The target was the transcription elongation factor GreA from Bacillus licheniformis. Its binding site combined proline-containing loops and neighbouring strands with an adjoining helical surface, and the binder was a helical miniprotein of 68 residues. All structures and binding effects described here were predicted by computation, not measured in a laboratory.

Target sequence: MAQEKVFPMTETGKKKLEEELEYLKTVKRKEVVERIKVARSFGDLSENSEYDSAKEEQAFVEGRITTLDNMIRNAKIIEDDGANSDIVSLGKTVTFTELPDGEEESYTIVGSAEADPFEGKISNDSPIAKSLLGKQVGDEVTVQTPGGEMLVKIVKIS

Starting binder sequence, the first baseline: SNRERARRIMRAARDLGFSEDSKEFLYNALEEEPGISVAELMRFFALFFPGVDPEAYKALERRVRELQ

Folding the sequences together gives this model.
């Protein structure tokens, strides 16, 4: 059987991907087409450099559209059980510490499209999130990272 | 300077063949916390960026530690 990649996300996360896809298809794609038309109207020297730049942007936009379409088609909606704060799940903020002596760290687990680790939002497919999903407060969890194994303890889920 | 350190780190990632997504992640970390230690940068990368090949990660870590 062919193995399909599944993209877990919340309904809100899927909605954001759909909005980005629609924006790319209805606004950005058209802007790039117009940019190409304008570049063609310039002289040889200007047209070559701006035309190449516009074609590169077009490739990026079309690639992003393909990627988003695939994510949306293969999305698996994970509902946030707001009443159950005992289990690490999408949409929860998890506080953990690296054993034996790490400080407490808190991150909210979100879908990859919503991820922004610098604002405390980590992707559900990140090494730490993959290891923490489904676990409970007090669990000691072995995290598999490209740098090796790391042991953390879940302190709080909110 | 922090700018020079960041440039050397990004060059190392480029020379080691890291993906554009990986390089963008590293760049953003260095912009958000320009004085981030090598240990913290590598830990941040290891925990939060998906899909990094372990051999490539270790090569980057070695190269970046040499910049200290």
């Amino acid at each position: 059987m062919a193995q399909e990649k599944v993209f877990p996300m919340t309904e809100t996360g899927k909605k954001k991907l759909e909005e980005e896809l629609e924006y790319l298809k209805t606004v950005k794609r058209k802007e790039v087409v117009e940019r190409i038309k304008v570049a063609r109207s310039f002289g040889d020297l200007s047209e070559n450099s701006e035309y190449d730049s516009a074609k590169e942007e077009q490739a990026f936009v079309e690639g992003r559209i393909t990627t988003l379409d695939n994510m949306i088609r293969n999305a698996k909606i994970i509902e946030d059980d707001g009443a159950n704060s005992d289990i690490v799940s999408l949409g929860k903020t998890v506080t953990f510490t690296e054993l034996p002596d790490g400080e407490e760290e808190s991150y909210t687990i979100v879908g990859s499209a919503e991820a922004d680790p610098f604002e405390g939002k980590i992707s559900n497919d990140s090494p730490i999130a993959k290891s923490l999903l489904g676990k409970q407060v007090g669990d000691e969890v072995t995290v598999q990272t490209p740098g090796g194994e790391m042991l953390v303890k879940i302190v709080k889920i909110s | 300077s922090n700018r020079e350190r960041a440039r050397r780190i990004m060059r190392a990632a480029r020379d080691l063949g890291f993906s554009e997504d990986s390089k963008e992640f590293l760049y953003n970390a260095l912009e958000e916390e320009p004085g981030i230690s090598v240990a913290e940068l590598m830990r941040f990368f290891a925990l939060f960026f998906p899909g990094v090949d372990p051999e490539a990660y270790k090569a980057l870590e070695r190269r970046v530690r040499e910049l200290q």

The first variant combined E20R and K58R. Binder Glu20, in helix 2, had no steady partner, and Lys58, in helix 4, only grazed target Pro146. This variant was predicted to bind more tightly and became the baseline. Arg20 lay against target Phe60, binder Arg7 gained target Ser49, and Arg58 made no lasting contact. Arginine can rest against an aromatic ring, making position 20 the likelier contributor, although the changes were not separated.

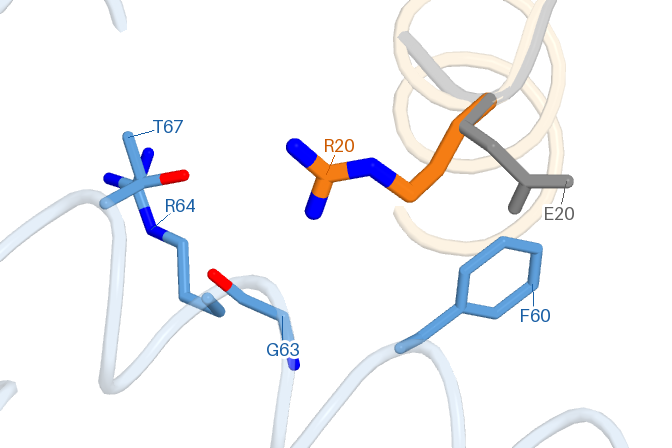
E20R is shown with target Phe60, Gly63, Arg64 and Thr67, with the old side chain gray, the new one orange and target residues blue. Throughout, dashed lines are the polar contacts of just the one model drawn; some don't hold up in repeat predictions, and the text doesn't count them.

The next variant carried Y27R, N28R and Y57F. In helix 2, Tyr27 had touched target Glu57 and Phe60, and Asn28 had brushed target Phe118; in helix 4, Tyr57 had covered target Pro146 and Gly147. Together the changes greatly decreased predicted affinity and were not kept. Arg28 formed a salt bridge with target Asp116 and met Phe118, but the binder shifted, Arg27 and Phe57 had no stable partners, and Arg20 approached the like-charged target Lys28. The shift probably cost more than the bridge supplied.

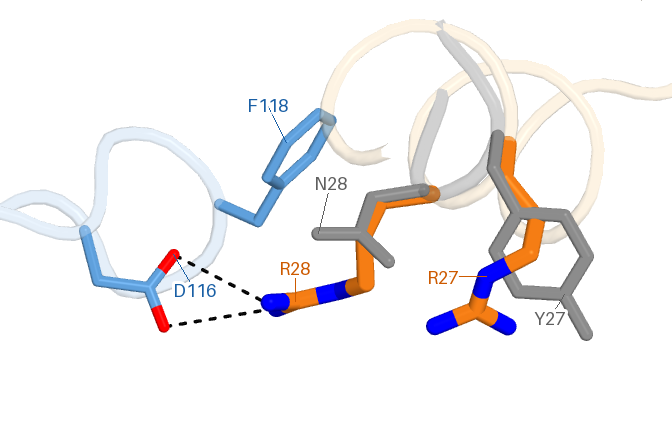
Y27R and N28R are shown with target Asp116 and Phe118.

L47Q altered helix 3, where Leu47 had packed against target Ile128 and Met150 and shared a backbone hydrogen bond with Ile128. With L47Q, the modelled hold on the target loosened sharply, and leucine was retained. The binder could no longer be placed reliably. Polar glutamine presumably suited this hydrophobic spot poorly, and leucine's packing may have been what kept the backbones aligned.

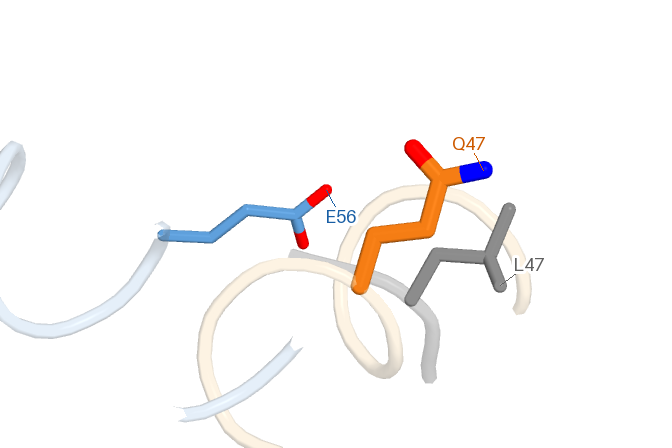
L47Q is shown with target Glu56, with the old binder superimposed on the new pose.

A46F, F49Y and P50H changed helix 3 and the following loop. Binder Ala46 had touched target Pro146, Phe49 had skimmed target Pro127, and Pro50 had rested on target Asp125. The variant behaved computationally as a severely compromised binder and was dropped. No trustworthy arrangement emerged. Crowding by Phe46 or loss of proline's rigidity could have been responsible, but no single change could be blamed.

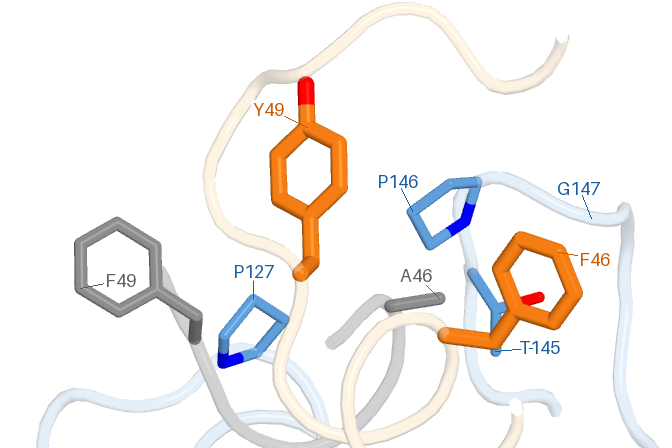
A46F and F49Y are shown with target Pro127, Thr145, Pro146 and Gly147.

Y27R and Y57F were then combined with F49E. Binder Tyr27 had contacted target Glu57 and Phe60, Tyr57 target Pro146 and Gly147, and Phe49, marginally, target Pro127. The predicted outcome was a gain of affinity, and all three changes entered the baseline. Arg27 kept Phe60, Phe57 kept both loop partners, and Glu49 still scarcely reached Pro127, while binder Arg7 lost target Ser49. These contacts did not explain the gain, although glutamate may have suited a largely unengaged loop position better than phenylalanine.

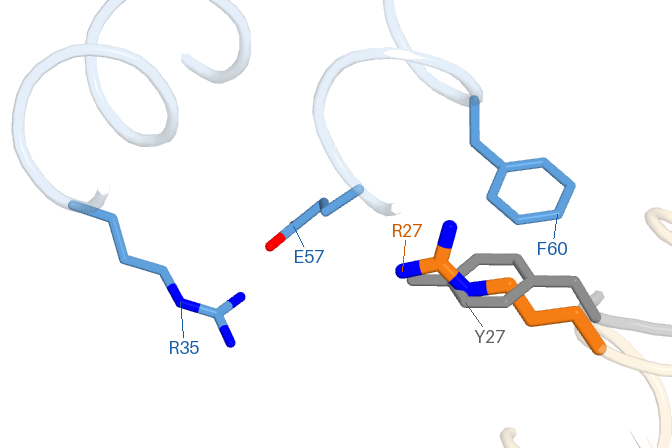
Y27R is shown with target Arg35, Glu57 and Phe60.

N28R was next made alone, in a baseline where Asn28 had no persistent contact. The N28R variant was predicted to bind slightly more tightly and was carried forward. Arg28 paired with target Asp116 and lay on target Phe118, which binder Phe25 now also reached; the added charge pairing and packing plausibly gave the small gain. This design differed from the second variant only by F49E, so Glu49 accounted for the large predicted difference between them.

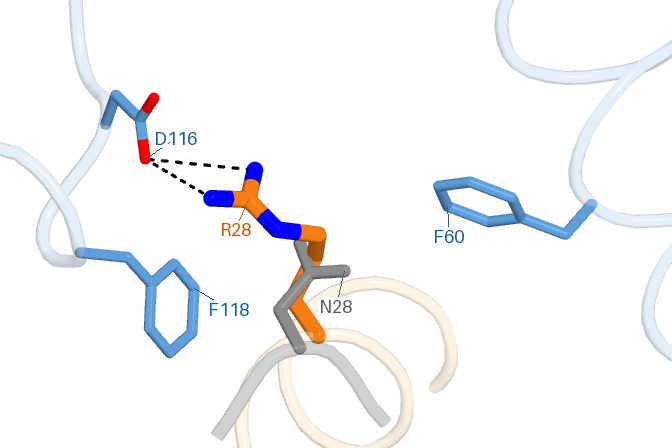
N28R is shown with target Phe60, Asp116 and Phe118.

E24A, E32V and F44P followed. In helix 2, Glu24 had leaned on target Phe60 and Glu32 on target Phe118; in helix 3, Phe44 had met target Pro117 and Phe118. The changes did not appreciably alter predicted affinity, and the baseline stood. Ala24 still touched Phe60, whereas Val32 and Pro44 disengaged. Binder Arg7 gained a hydrogen bond to target Ser49 and contact with Glu50, and Arg20 bonded to the backbone of target Gly63, possibly offsetting the losses.

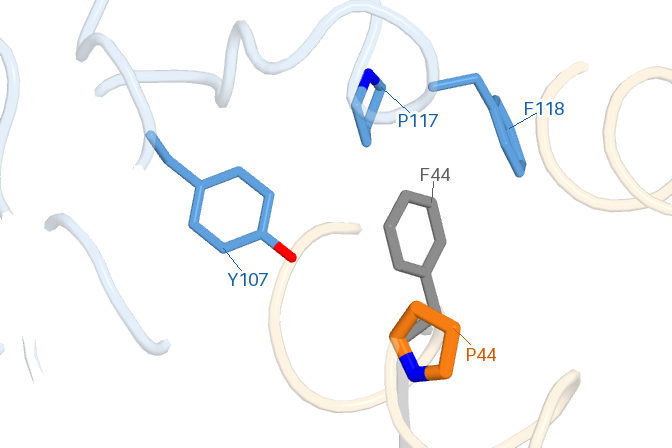
F44P is shown with target Tyr107, Pro117 and Phe118.

R3H and R7K lay in helix 1. Binder Arg3 had formed a salt bridge with target Glu50 while close to the like-charged target Arg35, and Arg7 had touched target Ser53. With these changes the computed hold was essentially unchanged, and neither was adopted. Neither new residue engaged the target steadily. Losing an attraction and a repulsion together may have balanced out.

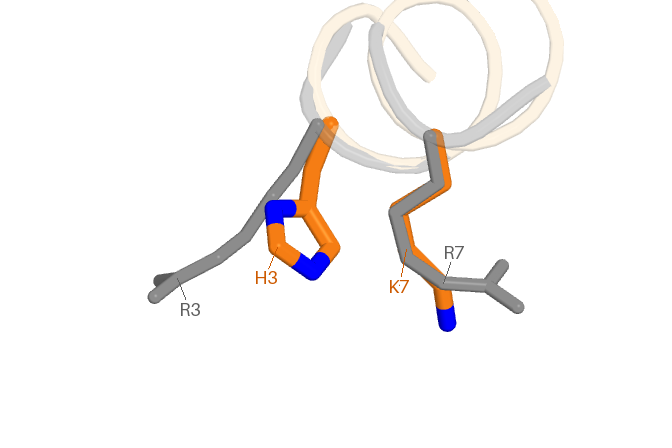
R3H and R7K are shown, with no target residue near enough to be drawn.

E24A and E32V returned alongside the loop change D53S. Binder Glu24 and Glu32 had contacted target Phe60 and Phe118, respectively, and Asp53 had grazed target Pro146. In the prediction, this variant behaved as an equivalent of the baseline, which remained in place. Each replacement preserved its predecessor's contact, suggesting that none needed a carboxylate. Binder Arg20 gained a hydrogen bond to target Thr67 and Arg28 a salt bridge to target Glu119, while Phe44 lost target Pro117 and Ala46 lost Pro146.

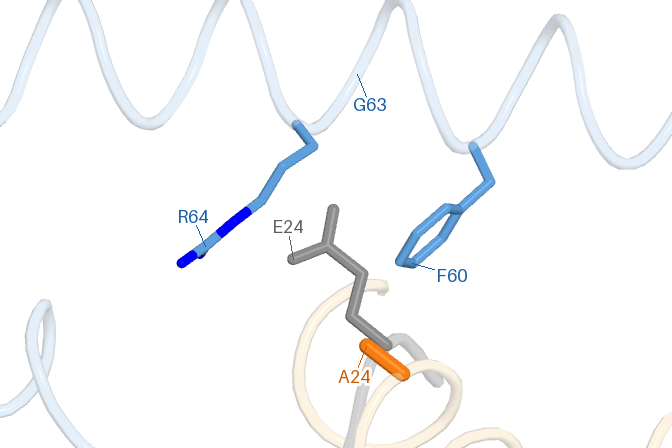
E24A is shown with target Phe60, Gly63 and Arg64.

Another variant combined R20E, F44L and V52L. Binder Arg20 had lightly touched target Gly63, Phe44 had covered target Pro117 and Phe118, and loop residue Val52 had met target Pro146. The predicted outcome was a loss of affinity, so the changes were discarded. Leu52 retained Pro146, but Glu20 and Leu44 lacked steady partners. A cost from reversing the charge at position 20 would agree with the first variant, although either leucine could have contributed.

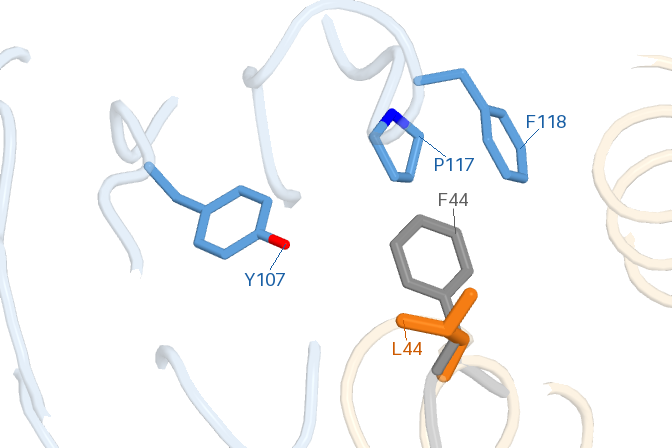
F44L is shown with target Tyr107, Pro117 and Phe118.

F44L was then paired with V64L, replacing the ring that touched target Pro117 and Phe118 and an unengaged valine in helix 4. This variant was expected to bind about as tightly as the baseline and was not kept. Neither leucine made lasting contact; binder Lys23 reached target Glu56, and Ala46 moved from target Pro146 to Thr145. Tolerance of Leu44 here pointed to R20E or V52L as the likelier source of the preceding loss.

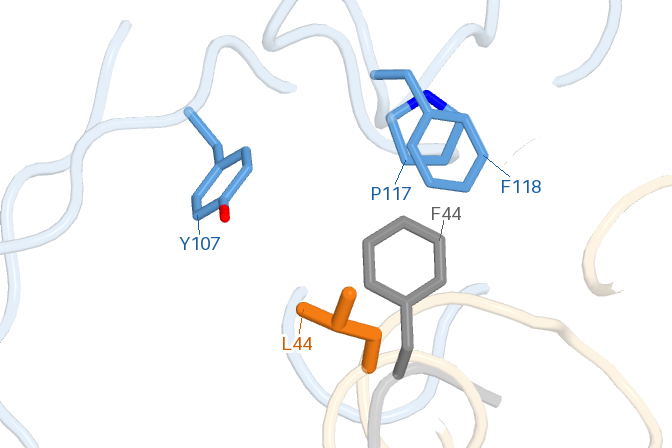
F44L, from the variant with V64L, is shown with target Tyr107, Pro117 and Phe118.

E31K reversed the charge of a helix 2 residue with no regular partner. The change left computed affinity about the same, and Glu31 stayed. Lys31 sat near target Lys28, and binder Glu32 lost target Phe118. A hydrogen bond from binder Arg20 to the backbone of target Ala59, and contact between Arg27 and target Glu57, may have compensated.

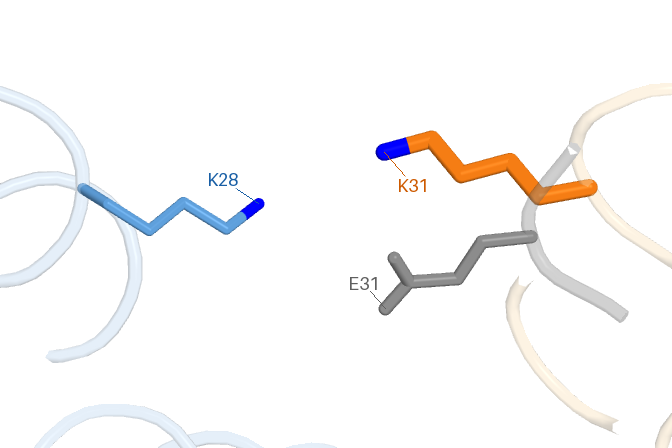
E31K is shown with target Lys28.

R43N, D53M and F57L were made together. In helix 3, Arg43 had formed salt bridges with target Glu98 and Glu105 and lain against Met150. Binder Asp53 had skimmed target Pro146, and Phe57 had covered Pro146 and Gly147. With these changes the predicted hold loosened greatly, and the baseline was retained. The binder's placement became uncertain. Short, neutral asparagine could not reproduce the salt bridges, a plausible cause, but the other changes may also have mattered.

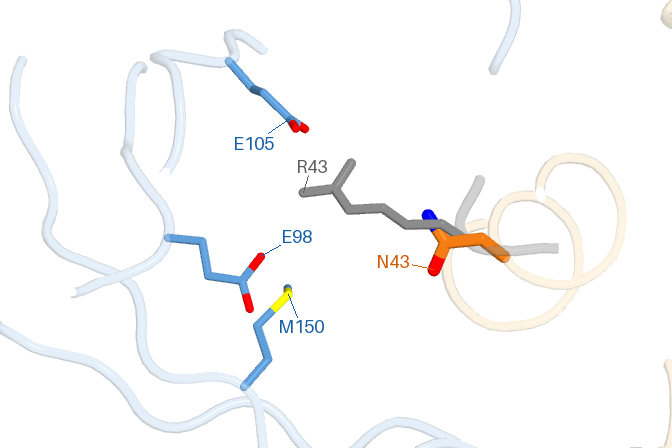
R43N is shown with target Glu98, Glu105 and Met150.

R58K restored lysine in helix 4, where Arg58 had only brushed target Pro146. The variant behaved in the model as a binder equivalent to the baseline and was not adopted. Lys58 made the same marginal contact, and binder Arg20 gained a hydrogen bond to the backbone of target Ala59. Either basic residue appeared adequate, supporting E20R as the useful change in the first variant.

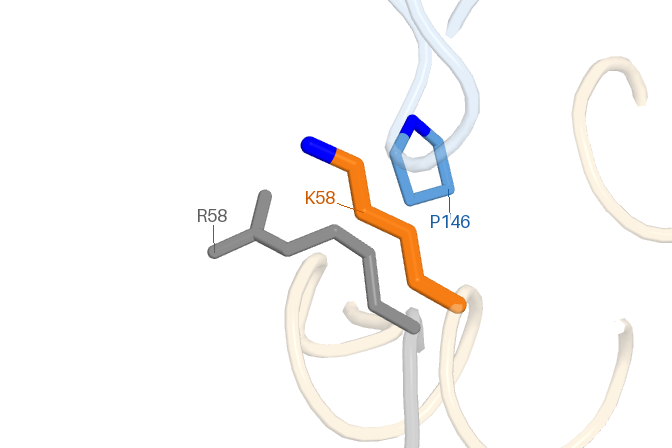
R58K is shown with target Pro146.

The best design in the series carried E20R, Y27R, N28R, F49E, Y57F and K58R. It ranked far above the start in predicted binding, and its interface was modelled with confidence.

Final binder sequence: SNRERARRIMRAARDLGFSRDSKEFLRRALEEEPGISVAELMRFFALFEPGVDPEAFRALERRVRELQ

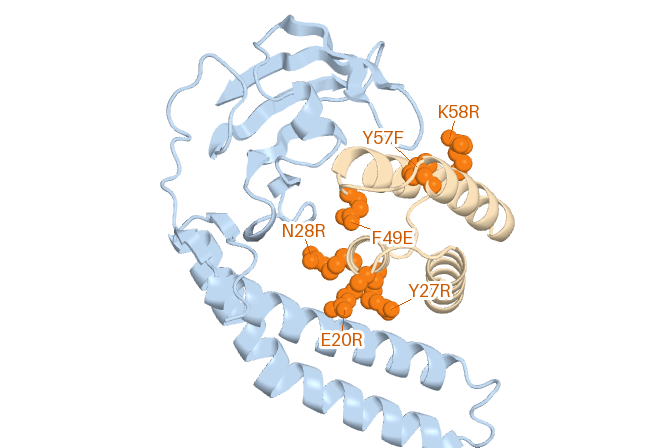
The final complex is shown with the target pale blue, the binder pale orange and side chains that differ from the start as orange spheres.

Overall, the predictions favored an interface centred on binder helix 3: hydrophobic Leu47 against target Ile128 and Met150, and a long, positive Arg43 beside target Glu98 and Glu105. Binder Phe48, never varied, contacted target Tyr107, Pro117, Ile122 and Ile128. Small Ala46, Val52, Pro54 and an aromatic residue at 57 surrounded target Pro146. Arginine was slightly favored at binder position 28, facing target Asp116 and Phe118, and probably favored at 20. Glutamate was preferred to phenylalanine at 49, at least alongside Arg27, Arg28 and Phe57.

Binder positions 3, 7, 24, 31, 32, 44, 58 and 64 tolerated substitution, and position 53 accepted serine. The predictions argued most directly against polar glutamine at 47. They also disfavored, as groups, the changes at 46, 49 and 50 that added bulk and removed a proline, those that removed Arg43 and the ring at 57, and those that included an acidic residue at 20 with a larger one at 52.